# Shaping a minibinder around a phenylalanine on an HxlR-type protein

A helix-borne phenylalanine offered an aromatic surface in a binding site otherwise rich in lysines. It belonged to the target, an HTH hxlR-type domain-containing protein from Acidiplasma.

Target sequence: MESDKRFQELINQINGKWDLIIVNMLKTGEFHFNELLKNINGITPKALSDSLKKLLAHGIIQKDIKNINPVNIVYKLTEKGNALINPINSLVNWQIQCDKKR

Starting 90-residue minibinder: DDDDEDLEKRMKKAIKRFKEKSEELEELIKEIYKKIKKKSKEEFIDVTDLFYDVKEYVKEEKDEVSAKQYEDFVEFFEDLIEDLEELLKN

Folding the sequences together gives this model.
Amino acid sequence: MESDKRFQELINQINGKWDLIIVNMLKTGEFHFNELLKNINGITPKALSDSLKKLLAHGIIQKDIKNINPVNIVYKLTEKGNALINPINSLVNWQIQCDKKR
Amino acid sequence: DDDDEDLEKRMKKAIKRFKEKSEELEELIKEIYKKIKKKSKEEFIDVTDLFYDVKEYVKEEKDEVSAKQYEDFVEFFEDLIEDLEELLKN
């Protein structure tokens, strides 16, 4: 029951189609919005904006305002967001192991 | 030929709508910049960054931008315009 509640809390933060894709992309550094738009195949600017807002609200990513004139904002992982990379890798490893044959 | 002509018409219409919404949004940004209150400044900065990032994407991708993408960008700019108009009400 407590573990089920904690799982629901986890899912509420990262259950969007693009949420973990964005987190995984940001593991290599900081990105501008247009760079995320370019590197995530099939994402619309609305879907990207919505996912970024959600990840910001949950403290998984942060924005860094490099300059105001002209406006220059990048997105990067927080410590909380960086902690998600190993779980993501474990999920990828699970997928790989399930695809292996003798 | 007819399929090529239909695609060309869709592309021209999408580009025209993109240019029209881009101009509308740019004028609204200029107007708000003159009037913005401290409380609303972060939202204005966010919308401005999103607008110019999409414009930069279109400039960099040039002929690689599809009609569907232009249509998606127009819809997104319409949302940004609504966000800025809400800032003006406050």

Every structure here was a computed model, and every effect on binding was predicted from such models rather than measured.

At the start, the binder's second and third helices met over that phenylalanine, target Phe33. Helix 3 also covered target Pro45 and Lys46, while helix 2 stretched from target Lys63 and Val71 to target Leu37 and Lys38. Each mutant was made from, and compared with, the best design so far, called the parent sequence. All swaps were in the binder.

## The aromatic patch and the neighbouring strand

The pair p.Phe73Ile + p.Phe76Val rendered the binder far less potent in predicted binding. On helix 3, binder Phe73 had rested on target Leu37 and Pro45, and binder Phe76 on target Phe33, Pro45, Lys46 and Ser49. The mutant could not be placed reliably on the target. The smaller, branched side chains probably left this patch underfilled, though their separate effects were unknown.

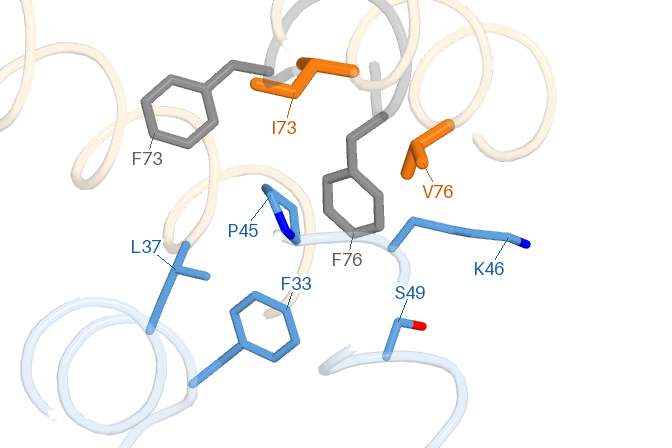
The swaps p.Phe73Ile + p.Phe76Val, with old side chains in gray, new ones in orange, and target Phe33, Leu37, Pro45, Lys46 and Ser49 in blue. Here and below, any dashes link polar atoms that lie close in one sampled model; the text counts only contacts that most of the models share.

The binder was altered by p.Phe76Glu, and its predicted grip was thereby greatly loosened. No dependable binding arrangement emerged. Glutamate might in principle have paired with target Lys46, but a carboxylate apparently could not replace a ring lying against target Phe33 and Pro45.

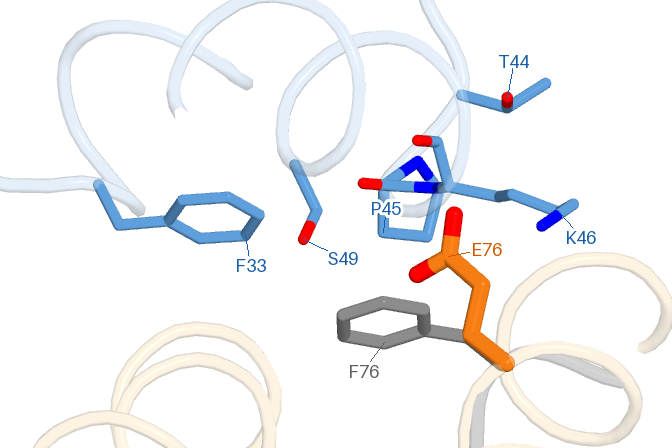
The p.Phe76Glu mutant laid onto the earlier design's pose, with target Phe33, Pro45 and Lys46.

Introduced into the parent sequence, p.Asp49Glu produced a predicted loss in binding. Binder Asp49, on helix 2, had touched target Val71 and Ile73 and hydrogen-bonded to the latter's backbone. The mutant's placement was uncertain. Since the charge was unchanged, the extra methylene may have made the side chain too long for this strand.

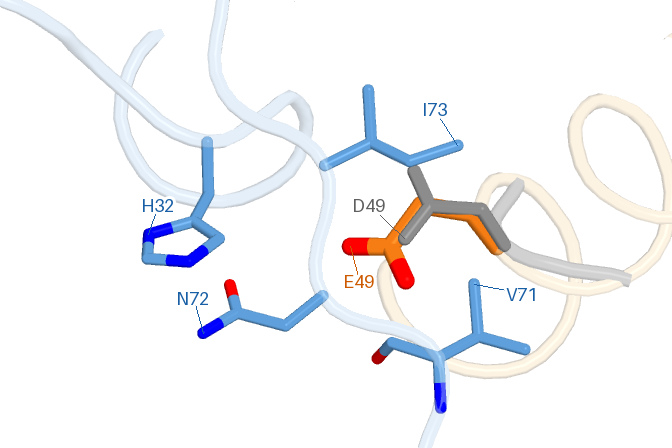
The swap p.Asp49Glu beside target Val71, Asn72 and Ile73.

The binder bearing p.Phe76Trp was predicted to stick to the target worse than the parent sequence. The phenylalanine's seat on target Phe33 and Pro45 gave way to a poorly defined pose. The loss was smaller than with glutamate, suggesting that aromatic character helped but ring size and shape also mattered.

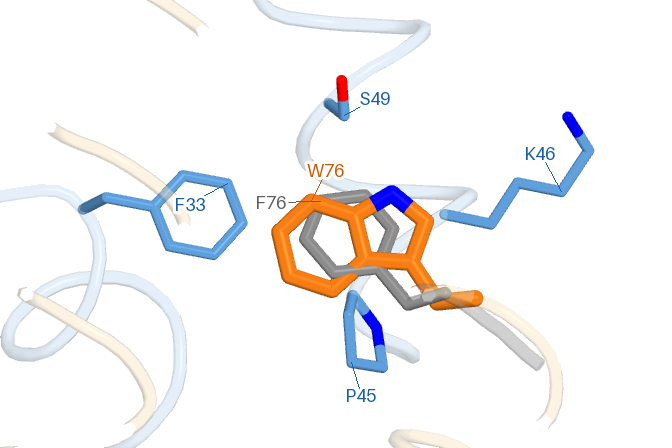
The swap p.Phe76Trp with target Phe33, Pro45, Lys46 and Ser49.

## The target helix carrying Asn34 and Lys38

In terms of predicted binding, p.Tyr57Trp + p.Glu60Trp made the binder inferior to the parent sequence. On helix 2, binder Tyr57 had lain against target Leu37 and Lys38, while binder Glu60 had no lasting partner. Two bulky indoles may have been hard to accommodate, but the modelled complex was too uncertain to show why.

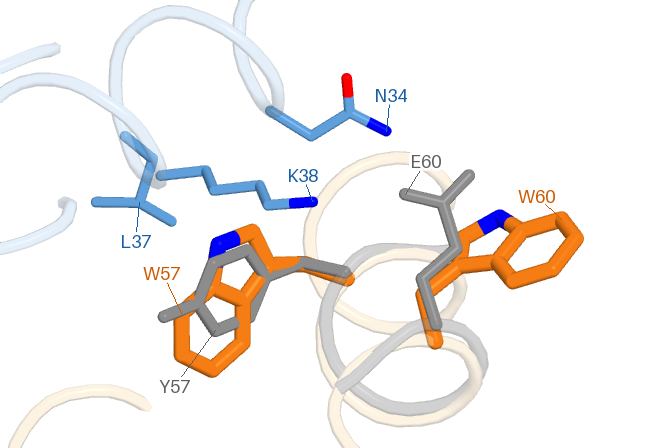
The swaps p.Tyr57Trp + p.Glu60Trp near target Asn34, Leu37 and Lys38.

For p.Glu61Met, the predicted outcome was essentially no change in affinity. Binder Glu61 had formed a salt bridge with target Lys38, and methionine leaned on that lysine instead. Lysine offers a hydrocarbon stem as well as a charged tip, so one contact plausibly compensated for the other. The swap was not kept.

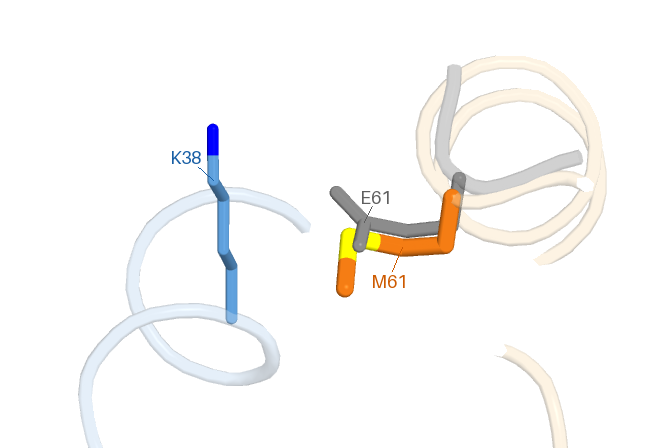
The swap p.Glu61Met beside target Lys38.

The swap p.Glu56Lys rendered the binder more potent in predicted binding and entered the parent sequence. Both side chains at this helix 2 position only grazed target Asn34, so direct contacts did not explain the benefit of reversing the charge.

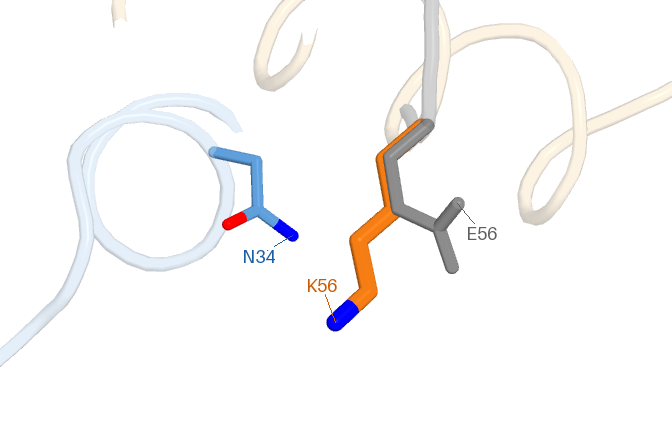
The swap p.Glu56Lys near target Asn34.

## Binder helix 2 across the target's loop, strands and Phe33

The binder was altered by p.Ile45Leu + p.Asp49Asn, which tightened its modelled grip, and both swaps were carried forward. Binder residue 45 shifted its packing from target Val71 to Ile68 in the same loop. Binder Asn49 retained the aspartate's contacts, including the hydrogen bond to the backbone of target Ile73. The amide preserved reach while removing charge, but neither swap could be credited alone.

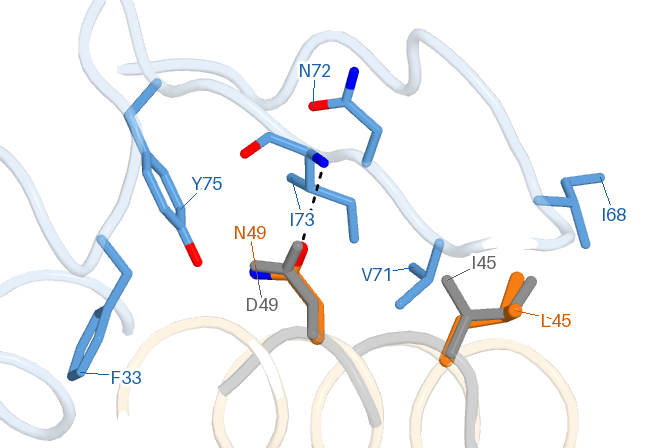
The swaps p.Ile45Leu + p.Asp49Asn with target Ile68, Val71 and Ile73.

Introduced into the parent sequence, p.Asp53Gly produced a predicted gain in binding and was retained. Binder Asp53 had pressed against target Phe33 and Asn34 and hydrogen-bonded to the Phe33 backbone, whereas glycine hardly reached either. Elsewhere, binder Leu45 gained packing against target Ile65, Val71 and Ile73, while binder Asn49 lost its backbone hydrogen bond and binder Asp79 its salt bridge to target Lys46. Removing the side chain may have let the helix resettle, trading polar contacts for nonpolar ones.

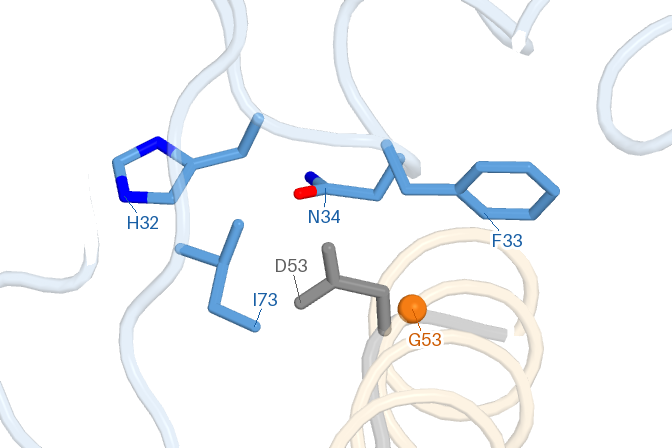
The swap p.Asp53Gly facing target His32, Phe33 and Asn34.

The binder bearing p.Asp46Ala + p.Glu60Ala + p.Glu61Arg was expected to stick worse than the parent sequence. Binder Asp46 and Glu61 had formed salt bridges with target Lys63 and Lys38, respectively. Both vanished, as did the bridge from binder Glu42 to target Lys63, while binder position 60 lost only a faint touch on target Asn34. Stripping acidic partners from the lysines was a likely cause, although no swap was isolated.

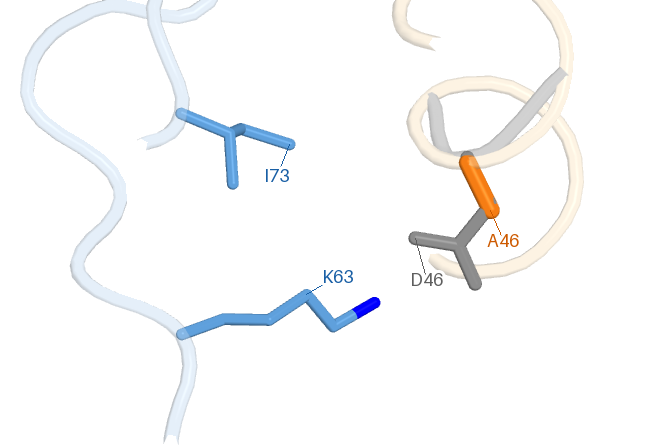
The swap p.Asp46Ala with target Lys63 and Ile73.

In terms of computed binding, p.Tyr33Ala + p.Thr48Leu + p.Leu50Glu made the mutant superior to the parent sequence, which it replaced. On helix 1, binder Ala33 gave up the tyrosine's packing and hydrogen bond with target Asn69. Binder Leu48 met target Val71 as threonine had, but with a greasier side chain. Binder Glu50 stayed against target Phe33 and turned simple contact with target Ser49 into a hydrogen bond, plausibly suiting a spot where a ring and a hydroxyl lay together. Binder Asp79 regained its bridge to target Lys46, and binder Asn49 left target Val71. The gain belonged to the three swaps as a set.

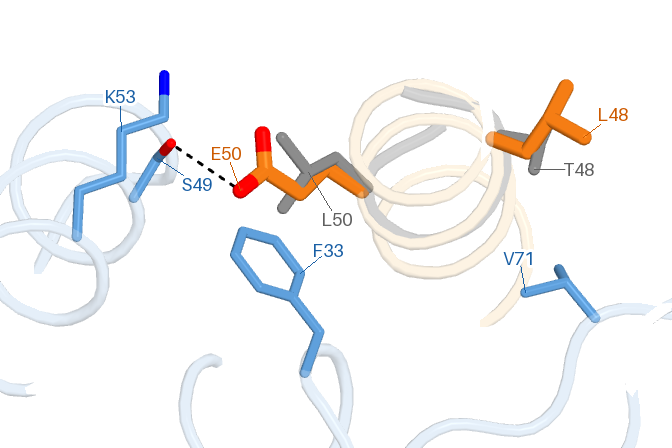
The swaps p.Thr48Leu + p.Leu50Glu with target Phe33, Ser49, Lys53 and Val71.

## Around target Pro45 and Lys63

For p.Phe73Met, the prediction was about the same affinity, and phenylalanine stayed. Its ring had rested on target Pro45, which methionine merely brushed. This helix 3 position seemed able to accept a flexible nonpolar substitute.

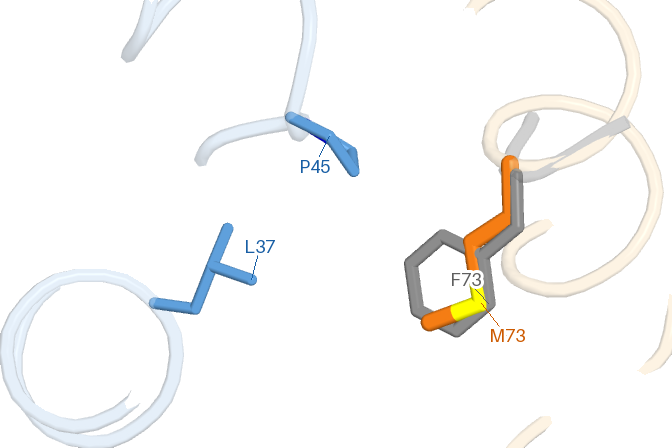
The swap p.Phe73Met beside target Leu37 and Pro45.

The swap p.Glu42Asp rendered the binder neither more nor less potent in predicted binding and was not adopted. The shorter acid lost the salt bridge to target Lys63. That bridge apparently added little, perhaps because binder Asp46 paired with the same lysine.

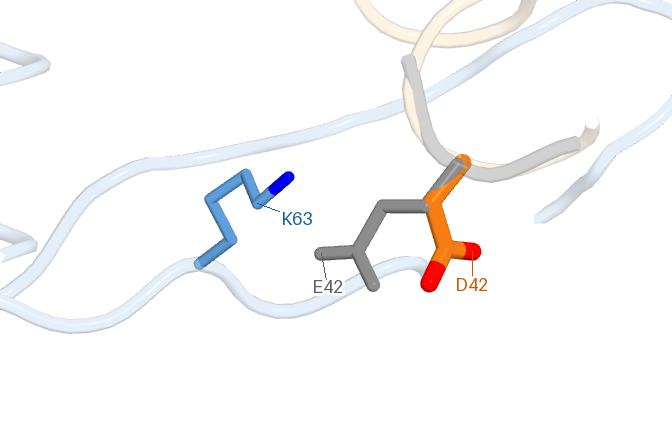
The swap p.Glu42Asp near target Lys63.

The binder was altered by p.Asn49Lys, and its predicted grip slackened sharply. Binder Asn49 had by then been touching target Ile73 and hydrogen-bonding to target Tyr75. Lysine kept both contacts and added packing on that tyrosine, but brought a positive charge close to target Lys63. Repulsion, possibly compounded by length, probably outweighed the extra packing.

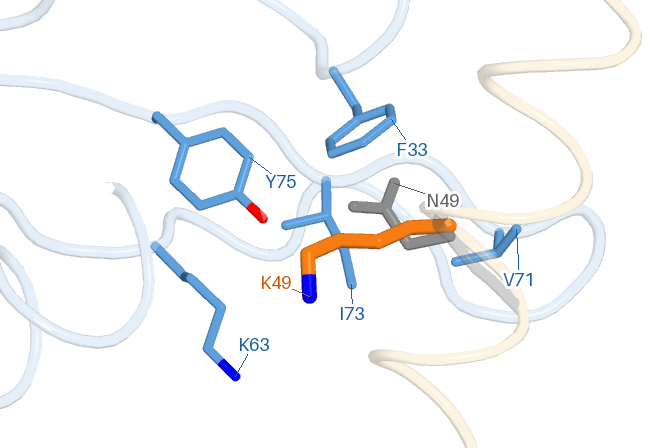
The swap p.Asn49Lys with target Lys63, Ile73 and Tyr75.

## The target's helical face from Asn34 to Lys46

Introduced into the parent sequence, p.Gly53Thr + p.Tyr57Asp produced a large predicted loss in binding. Both new residues settled against target Asn34, the aspartate with a hydrogen bond, while the tyrosine's cover of target Leu37 and Lys38 disappeared. Among wider shifts, binder Val54 moved from target Pro45 to Phe33, binder Asn49 lost its bond to target Tyr75, and binder Asp83 gained a salt bridge to target Lys53. The missing ring, renewed bulk at binder position 53, or both may have displaced the helix.

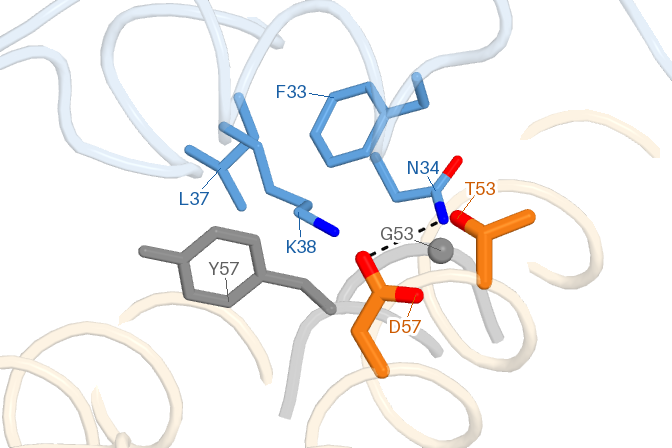
The swaps p.Gly53Thr + p.Tyr57Asp with target Phe33, Asn34, Leu37 and Lys38.

The binder bearing p.Leu48Phe + p.Val54Ala + p.Lys56Asp was predicted to stick far worse than the parent sequence. Binder positions 48 and 56 still met target Val71 and Asn34, respectively. Binder Ala54, however, lost valine's contact with target Pro45 and only skimmed target Phe33 and Leu37. A packing gap was one possible cause, and restoring an acid where lysine had outperformed glutamate was another, but the three swaps could not be separated.

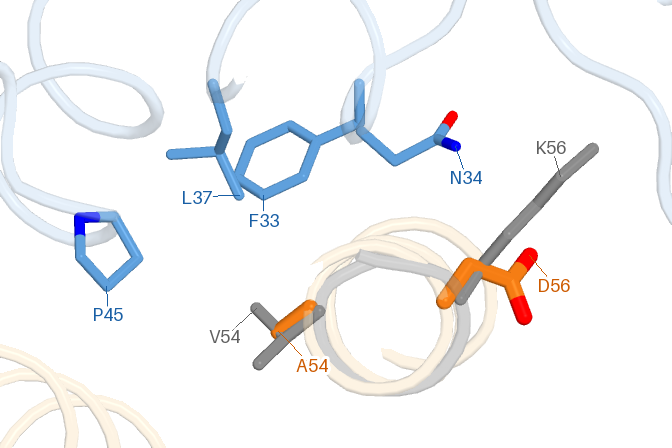
The swaps p.Val54Ala + p.Lys56Asp with target Phe33, Asn34, Leu37 and Pro45.

In terms of predicted binding, p.Leu7Ala + p.Lys68Gln + p.Asp79Glu left the binder on par with the parent sequence, which stayed unchanged. Binder positions 7 and 68, on helices 1 and 3, had no persistent target contact before or after. Binder Glu79 preserved the salt bridge to target Lys46 and added packing, suggesting that either acid could serve.

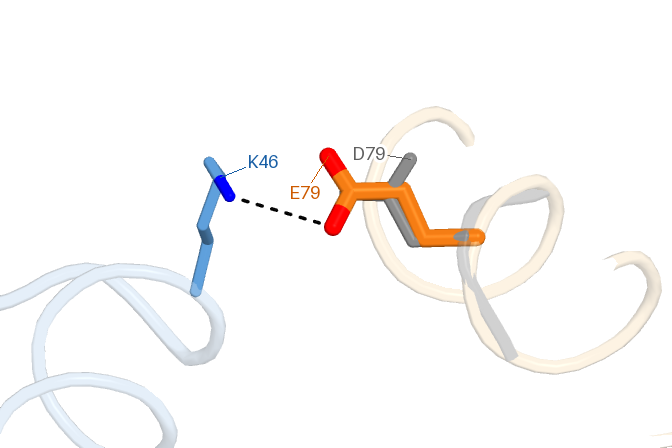
The swap p.Asp79Glu beside target Lys46.

## The interface as a whole

The best design carried p.Tyr33Ala + p.Ile45Leu + p.Thr48Leu + p.Asp49Asn + p.Leu50Glu + p.Asp53Gly + p.Glu56Lys. It was predicted to bind far better than the starting design, with a confidently modelled interface.

Final sequence: DDDDEDLEKRMKKAIKRFKEKSEELEELIKEIAKKIKKKSKEEFLDVLNEFYGVKKYVKEEKDEVSAKQYEDFVEFFEDLIEDLEELLKN

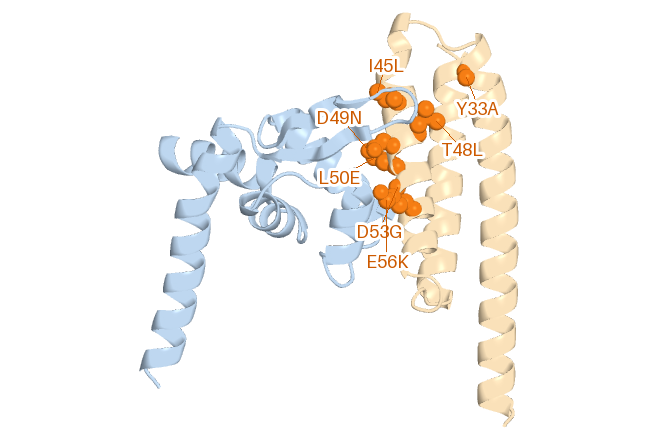
The whole final complex, with the target pale blue, the binder pale orange and side chains that differ from the start as orange spheres.

The predictions favored a nonpolar core over target Phe33, Leu37 and Pro45, built from binder Phe76, Tyr57, Val54 and the more tolerant Phe73. They preferred glycine to aspartate at binder position 53 and lysine to glutamate at 56. As parts of combined swaps, they also favored binder Leu45 and Leu48 against the target loop, a short neutral Asn49 against the strand, and Glu50 within reach of target Ser49.

Around that core, the favored design kept acids at binder positions 42, 46, 61 and 79 facing target lysines, although the bridge from 42 or 61 could be given up singly. The predictions argued against replacing binder Phe76, placing a long charged residue at 49, or removing several of the acids together. Combined swaps that replaced binder Tyr57 or shrank Val54 were likewise best avoided.